The target was an acyl-CoA thioesterase from an unclassified Mesonia, and the sequence used may represent one domain of the protein. The site comprised a set of strands bearing both hydrophobic and polar side chains, together with neighbouring loops and the N-terminal segment.

Target sequence: MRRSKHVALTPLQSECKIRVRFKDCDPLQIVWHGNYLVYFEDGREAFNKKYGLDYSAIYEQEGFSLPIVQSFCEHQYSLKYGDTATVKVFLCENQAAKIHFKYEIYNQHEQLCCVGETIQVFVYKRNVDKQNELSLVIPEFYRSWQKKYQLC

Starting binder, a nanobody (VHH) of 121 residues: QVQLQESGGGLVQAGGSLRLSCAASRSDFGFFFSNWYRQPPGMQRELVATILITGLIAYADSVKGRFTISRDRARNTVYLQMNSLKPEDTGVYYCNAEQLEGVYEGIQNYWGQGTQVTVSS

Predicted starting complex, target first:
């Protein structure tokens, strides 16, 4: 029996719906596995809009970018051309200077098609002449955001 | 299971140098985050340095310019080169690795048992 440990989740979550397009699919009309990461991005964007975590504003106002440094994706049922997918995004508990998301993708019949996780870090972008700097601590703007949603 | 083993600690005079090593038991397992923590006497454990699998590196302000984290993938070992050591650097140094093991396992943290560093004046 596989060892089972689940990632602890915060109350923050969102979902969005996506229509699987012809361009998403291989010749067998099955979604090409790489496009699930694009669906994760769509879901993450909906999460960020819902909770006011706008990456462009953060970059312009605070000087931070939030690159993904780890992605995980497990495929459990195929999505195919014409399906309507529901992308659910969950913010995971984390006390380090990282952002941890969990993802679930369902088809229109509520079958779980894909599960995944991403880890983002905080990289301070100096002006154009200086090197980017990884933050070892949670930036103040993000700590304020966490407090707003009672995450810390 | 992954086992982490630190080595290279000891007693050194202020201004001296030490190189800590952290060897991992799995050679084909790339850790996304490799970290060094230290625990000064009577204080909480604090993060000192981190290196990501992508090569991004960060240091605590207290050690910036004096400590260097590096990785030898062939030996599956992470190093902490500590130069210009101060009595304030005294403590137990722990290596730590973070890895996403899979959907059901999530992020796992692996810790070494620690190595003592003592810096005399």

Residues were numbered sequentially along each chain, not by an antibody scheme. All structures and changes in binding described here were computed, and none was measured. Each mutant was compared with the baseline, the best design up to that point, which was initially the starting nanobody.

The CDR3 mutation Leu100Phe gave weaker predicted binding. Neither the starting nanobody nor the mutant could be placed on the target with confidence, so no contacts were available to explain the cost of the aromatic ring. Leucine was retained.

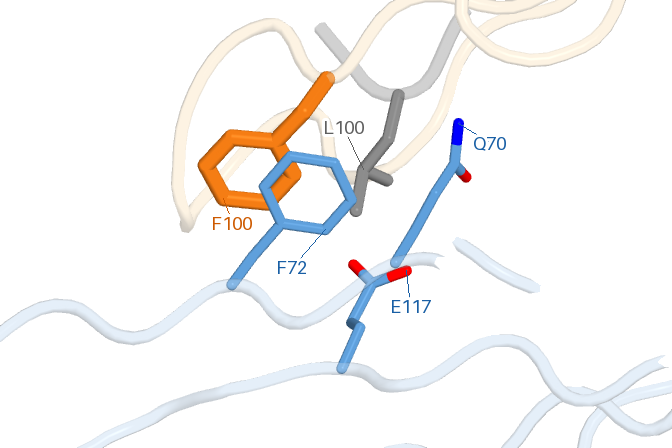
Leu100Phe, with the old side chain in gray, the new one in orange, and target residues Gln70, Phe72 and Glu117 in blue. Throughout, dashed lines are the polar contacts of just the one model drawn; the text counts only contacts that most of the models share.

With Phe32Val, in CDR1, predicted binding became far stronger. The nanobody now adopted a well-defined pose, in which Val32 packed against Gln70 on a target strand. A compact, branched side chain may have fitted where the phenyl ring was too bulky, although the uncertain starting pose prevented a direct comparison. This mutant became the baseline.

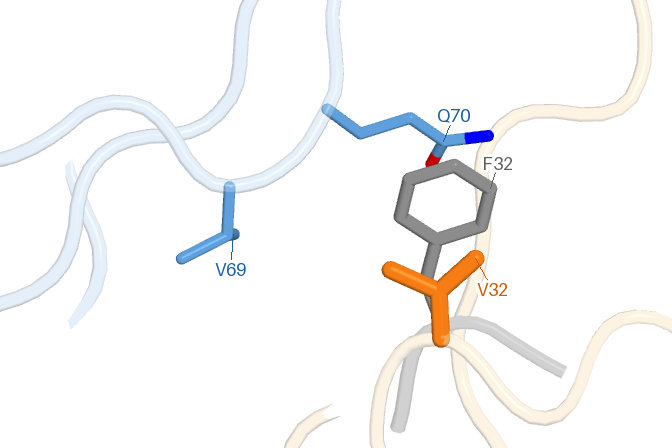
Phe32Val, shown with target residues Val69 and Gln70.

Leu52Phe, in CDR2, made predicted binding far weaker. Leu52 had rested on a hydrophobic patch formed by the target's Val69, Val121 and Leu134, whereas the mutant had no reliable pose. Because both side chains are nonpolar, the larger size and flat, rigid shape of phenylalanine were the likely problem. The mutation was discarded.

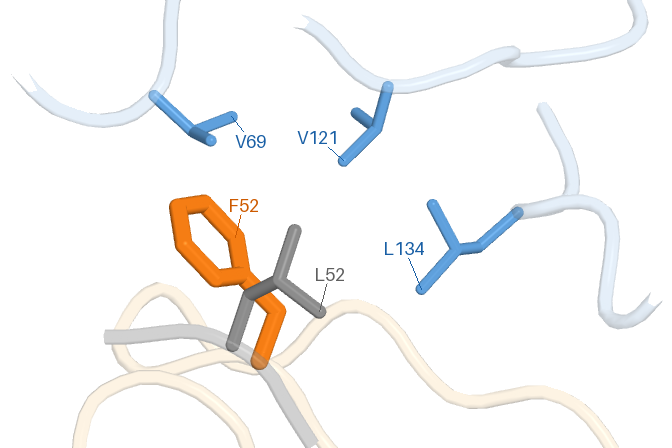
Leu52Phe, shown with target residues Val69, Val121 and Leu134.

Predicted binding was much weaker for the CDR3 mutant Gly106His, which was not kept. Gly106 had only grazed the target's Val7, His100 and Glu117, and with histidine the pose became uncertain. Sparse contacts need not mean spare room: glycine may have allowed a close approach, or a loop conformation, that a side chain would prevent.

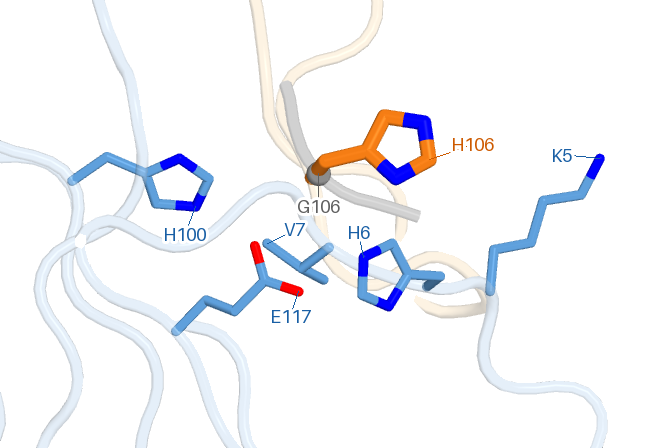
Gly106His, shown with target residues Lys5, His6, Val7, His100 and Glu117.

Gly102Arg, also in CDR3, left predicted binding essentially unchanged. The glycine had made marginal contact with the target's Phe72 and Glu117. The arginine lay near the like-charged target residue Arg2, and binder Tyr104 lost its packing on target Ser4. The position evidently tolerated a long side chain, but the positive charge brought no apparent benefit, and the baseline stood.

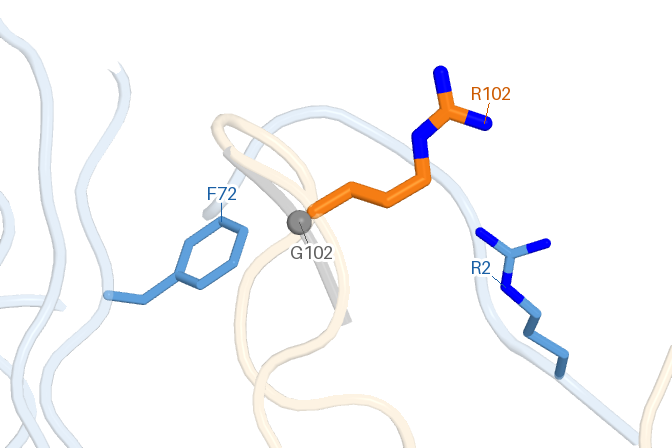
Gly102Arg, shown with target residues Arg2 and Phe72.

The CDR1 mutation Val32Pro led to far weaker predicted binding. Valine had packed on the target's Gln70, but the proline mutant could not be confidently positioned. Proline is similar in size to valine, yet it restricts the backbone and lacks an amide hydrogen, either of which could have disturbed the loop. Valine was kept.

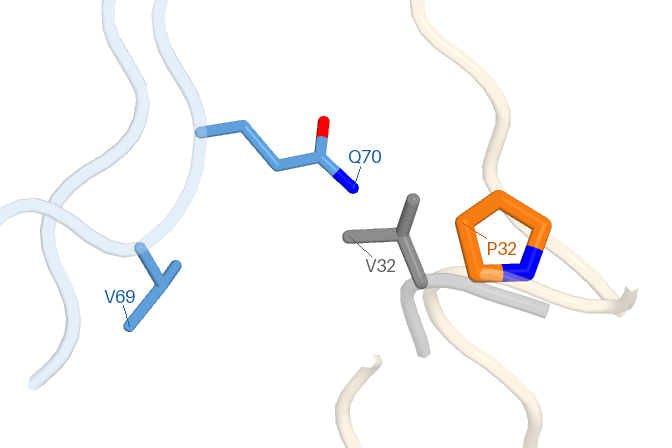
Val32Pro, shown with target residues Val69 and Gln70.

For Val103Phe, in CDR3, predicted binding was weaker. Valine had packed on the target's Phe72, Glu74 and Val115, and the ring kept Phe72 and Val115 while exchanging Glu74 for Lys102. Binder Tyr104 lost its own packing on target Lys102 and Val115, although binder Thr50 gained contact with target Leu134. The ring appeared to take over surface from its neighbour, and the mutation was dropped.

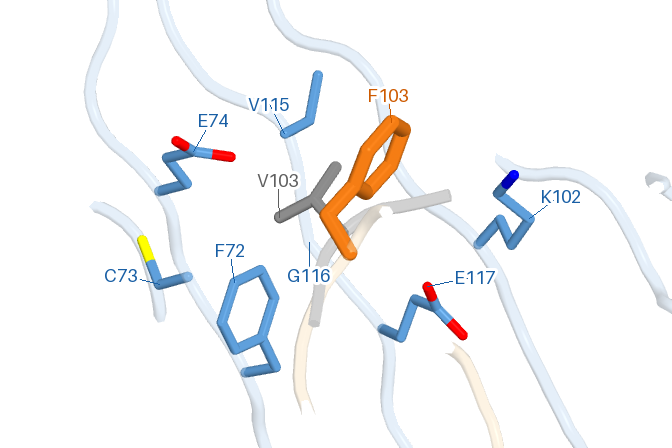
Val103Phe, shown with target residues including Phe72, Glu74, Lys102 and Val115.

Ile53Phe, in CDR2, weakened predicted binding and was not adopted. Isoleucine had scarcely reached the target's Val69, whereas phenylalanine packed against it. The contacts therefore did not explain the result, and added packing alone was no guarantee of improvement.

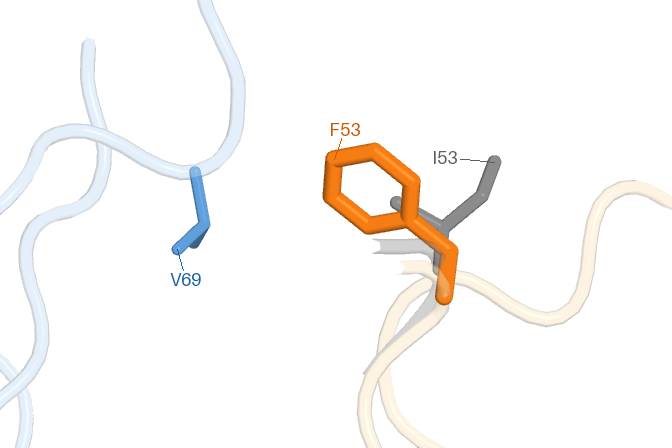
Ile53Phe, shown with target residue Val69.

Far weaker binding was predicted for the CDR1 mutant Phe33Tyr. Phe33 had packed among the target's Val69, Lys98, Ile119 and Val121, and the addition of a hydroxyl group left no dependable pose. This largely nonpolar pocket probably had little room for an extra atom, particularly one needing a hydrogen-bond partner. The baseline was unchanged.

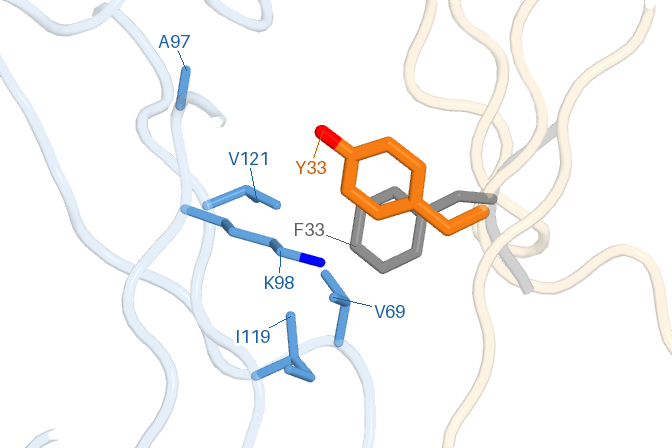
Phe33Tyr, shown with target residues Val69, Ala97, Lys98, Ile119 and Val121.

Predicted binding stayed about the same with Thr50Leu, in CDR2. Threonine had lightly touched the target's Leu134 and Leu136, and leucine packed on both, as suited their hydrophobic character. However, binder Tyr104 lost its packing on target Ser4, which may have offset any local gain. Threonine was retained.

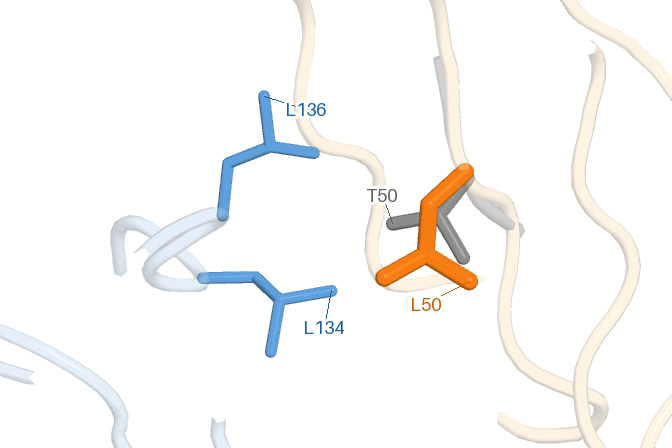
Thr50Leu, shown with target residues Leu134 and Leu136.

Phe33Trp, in CDR1, produced far weaker predicted binding. Like phenylalanine, tryptophan packed on the target's Val69, Lys98 and Ile119, but it no longer did so on Val121. Elsewhere, binder Tyr104 lost contact with target Lys102, and binder Thr50 gained packing on target Leu134. Together with the tyrosine result, this suggested a pocket closely matched to a plain phenyl ring, which was kept.

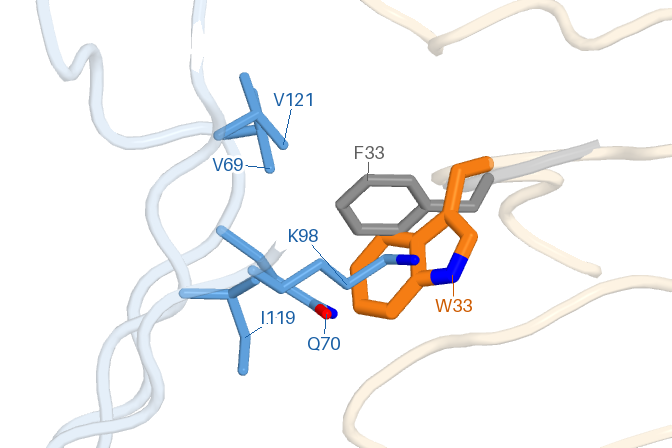
Phe33Trp, shown with target residues Val69, Gln70, Lys98, Ile119 and Val121.

The CDR2 mutation Ala58Gly gave stronger predicted binding. Alanine had packed on the target's Leu134 and Leu136, which glycine only brushed. In exchange, binder Ile57 formed a backbone-to-backbone hydrogen bond with Leu134, and binder Thr50 packed on the same residue. Removing the methyl group may have let the two main chains approach closely enough to pair. The mutant, which also carried Phe32Val, became the baseline.

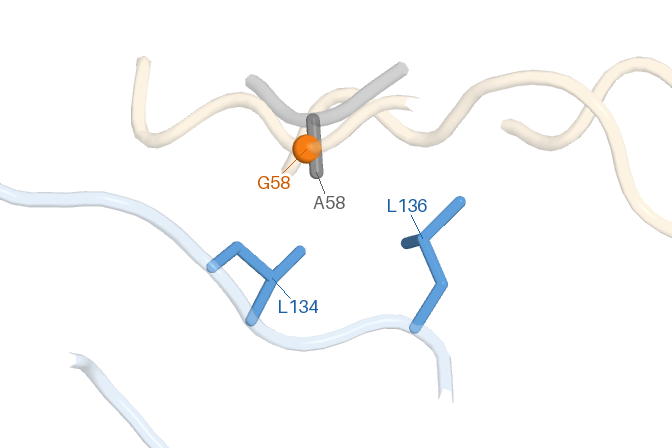
Ala58Gly, shown with target residues Leu134 and Leu136.

Predicted binding was stronger with Gly102Ser, in CDR3. Whereas glycine had lain loosely beside the target's Phe72 and Glu117, serine made a backbone hydrogen bond to target Arg3. Binder Glu101 and Tyr104 also gained backbone hydrogen bonds to Arg3, and binder Val103 paired its main chain with that of target Ser4, giving up its packing on target Phe72, Glu74 and Val115.

The loop thus traded side-chain packing for hydrogen bonds along the target's N-terminal segment. Arginine had not helped on the earlier baseline, so the gain plausibly reflected serine's small, polar character more than the mere removal of glycine. The mutation was added to the baseline.

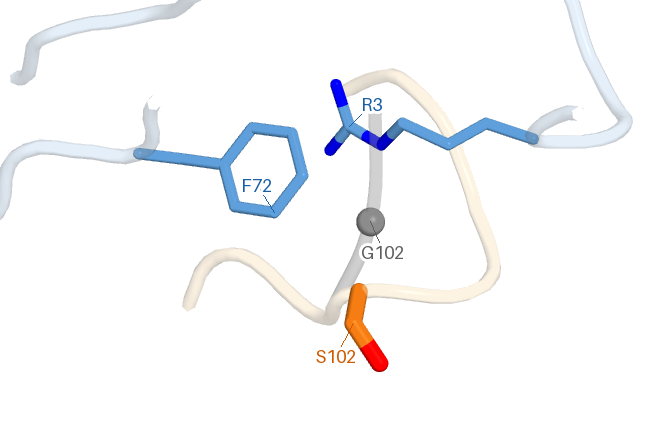
Gly102Ser, shown with target residues Arg3 and Phe72.

Val32Ala, in CDR1, resulted in much weaker predicted binding and was rejected. Alanine made only slight contact with the target's Gln70, on which valine had packed. Binder Leu52 lost its packing on target Val69 and Val121, and binder Glu101 lost its hydrogen bond to target Arg3. New packing by binder Ser102 on target Phe72, and by binder Val103 on target Phe72 and Val115, did not compensate. Position 32 seemed to need enough bulk to seat the neighbouring loops, without phenylalanine's size or proline's constraint.

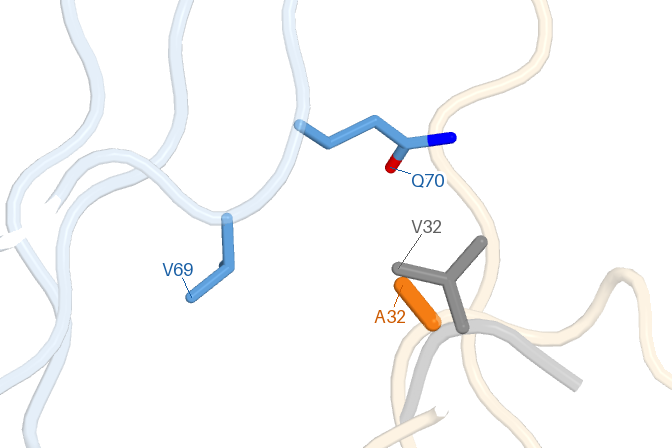
Val32Ala, shown with target residues Val69 and Gln70.

For Gly106Leu, in CDR3, predicted binding was far weaker. In this baseline, Gly106 made a backbone hydrogen bond to the target's Glu117, whereas leucine packed on target Ser4 and Lys5 in a shifted pose. Binder Val32 gained contact with target Val69, but binder Leu52 left target Val121, and binder Glu101 and Ser102 lost their hydrogen bonds to target Arg3. As with histidine, a bulky side chain appeared incompatible with the loop's close fit, and glycine was retained.

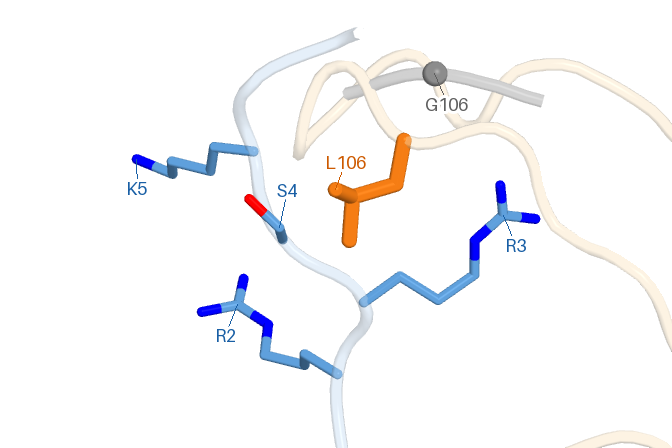
Gly106Leu, with the old binder superimposed on the new pose, shown with target residues Arg2, Arg3, Ser4 and Lys5.

The best design overall carried Phe32Val, Ala58Gly and Gly102Ser. Its interface was modelled with confidence, and its predicted binding was far stronger than that of the starting nanobody.

Final sequence: QVQLQESGGGLVQAGGSLRLSCAASRSDFGFVFSNWYRQPPGMQRELVATILITGLIGYADSVKGRFTISRDRARNTVYLQMNSLKPEDTGVYYCNAEQLESVYEGIQNYWGQGTQVTVSS

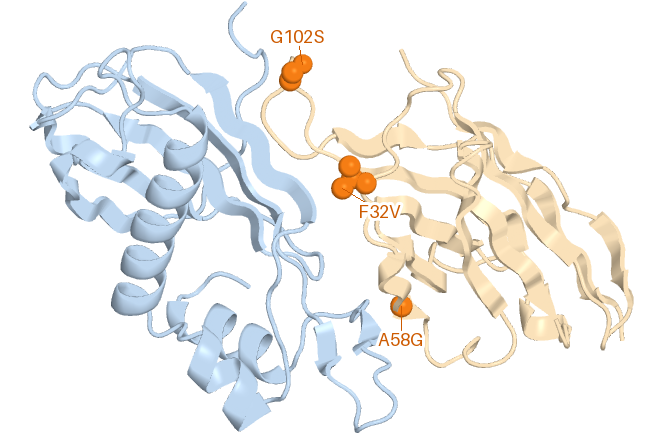
The final complex, with the target in pale blue, the binder in pale orange, and side chains that differ from the start as orange spheres.

On the target's strands, the predictions favored closely fitted nonpolar side chains from the binder: Val32 against Gln70, Phe33 among Val69, Lys98, Ile119 and Val121, and Leu52 on Val69, Val121 and Leu134. They also favored small binder residues where backbone hydrogen bonds formed, with Gly58 beside the pairing to target Leu134, Ser102 at target Arg3, and Gly106 at target Glu117. Modelled salt bridges joined binder Lys64, Glu98 and Glu105 to target Glu133, Lys98 and Lys102, respectively, but were not tested by mutation.

The predictions disfavored phenylalanine at binder positions 32, 52, 53, 100 and 103, larger rings at 33, proline or alanine at 32, and bulky side chains at 106. Leucine at 50 and arginine at 102 were tolerated without benefit. Overall, the models favored matched shape and close main-chain approach over added bulk.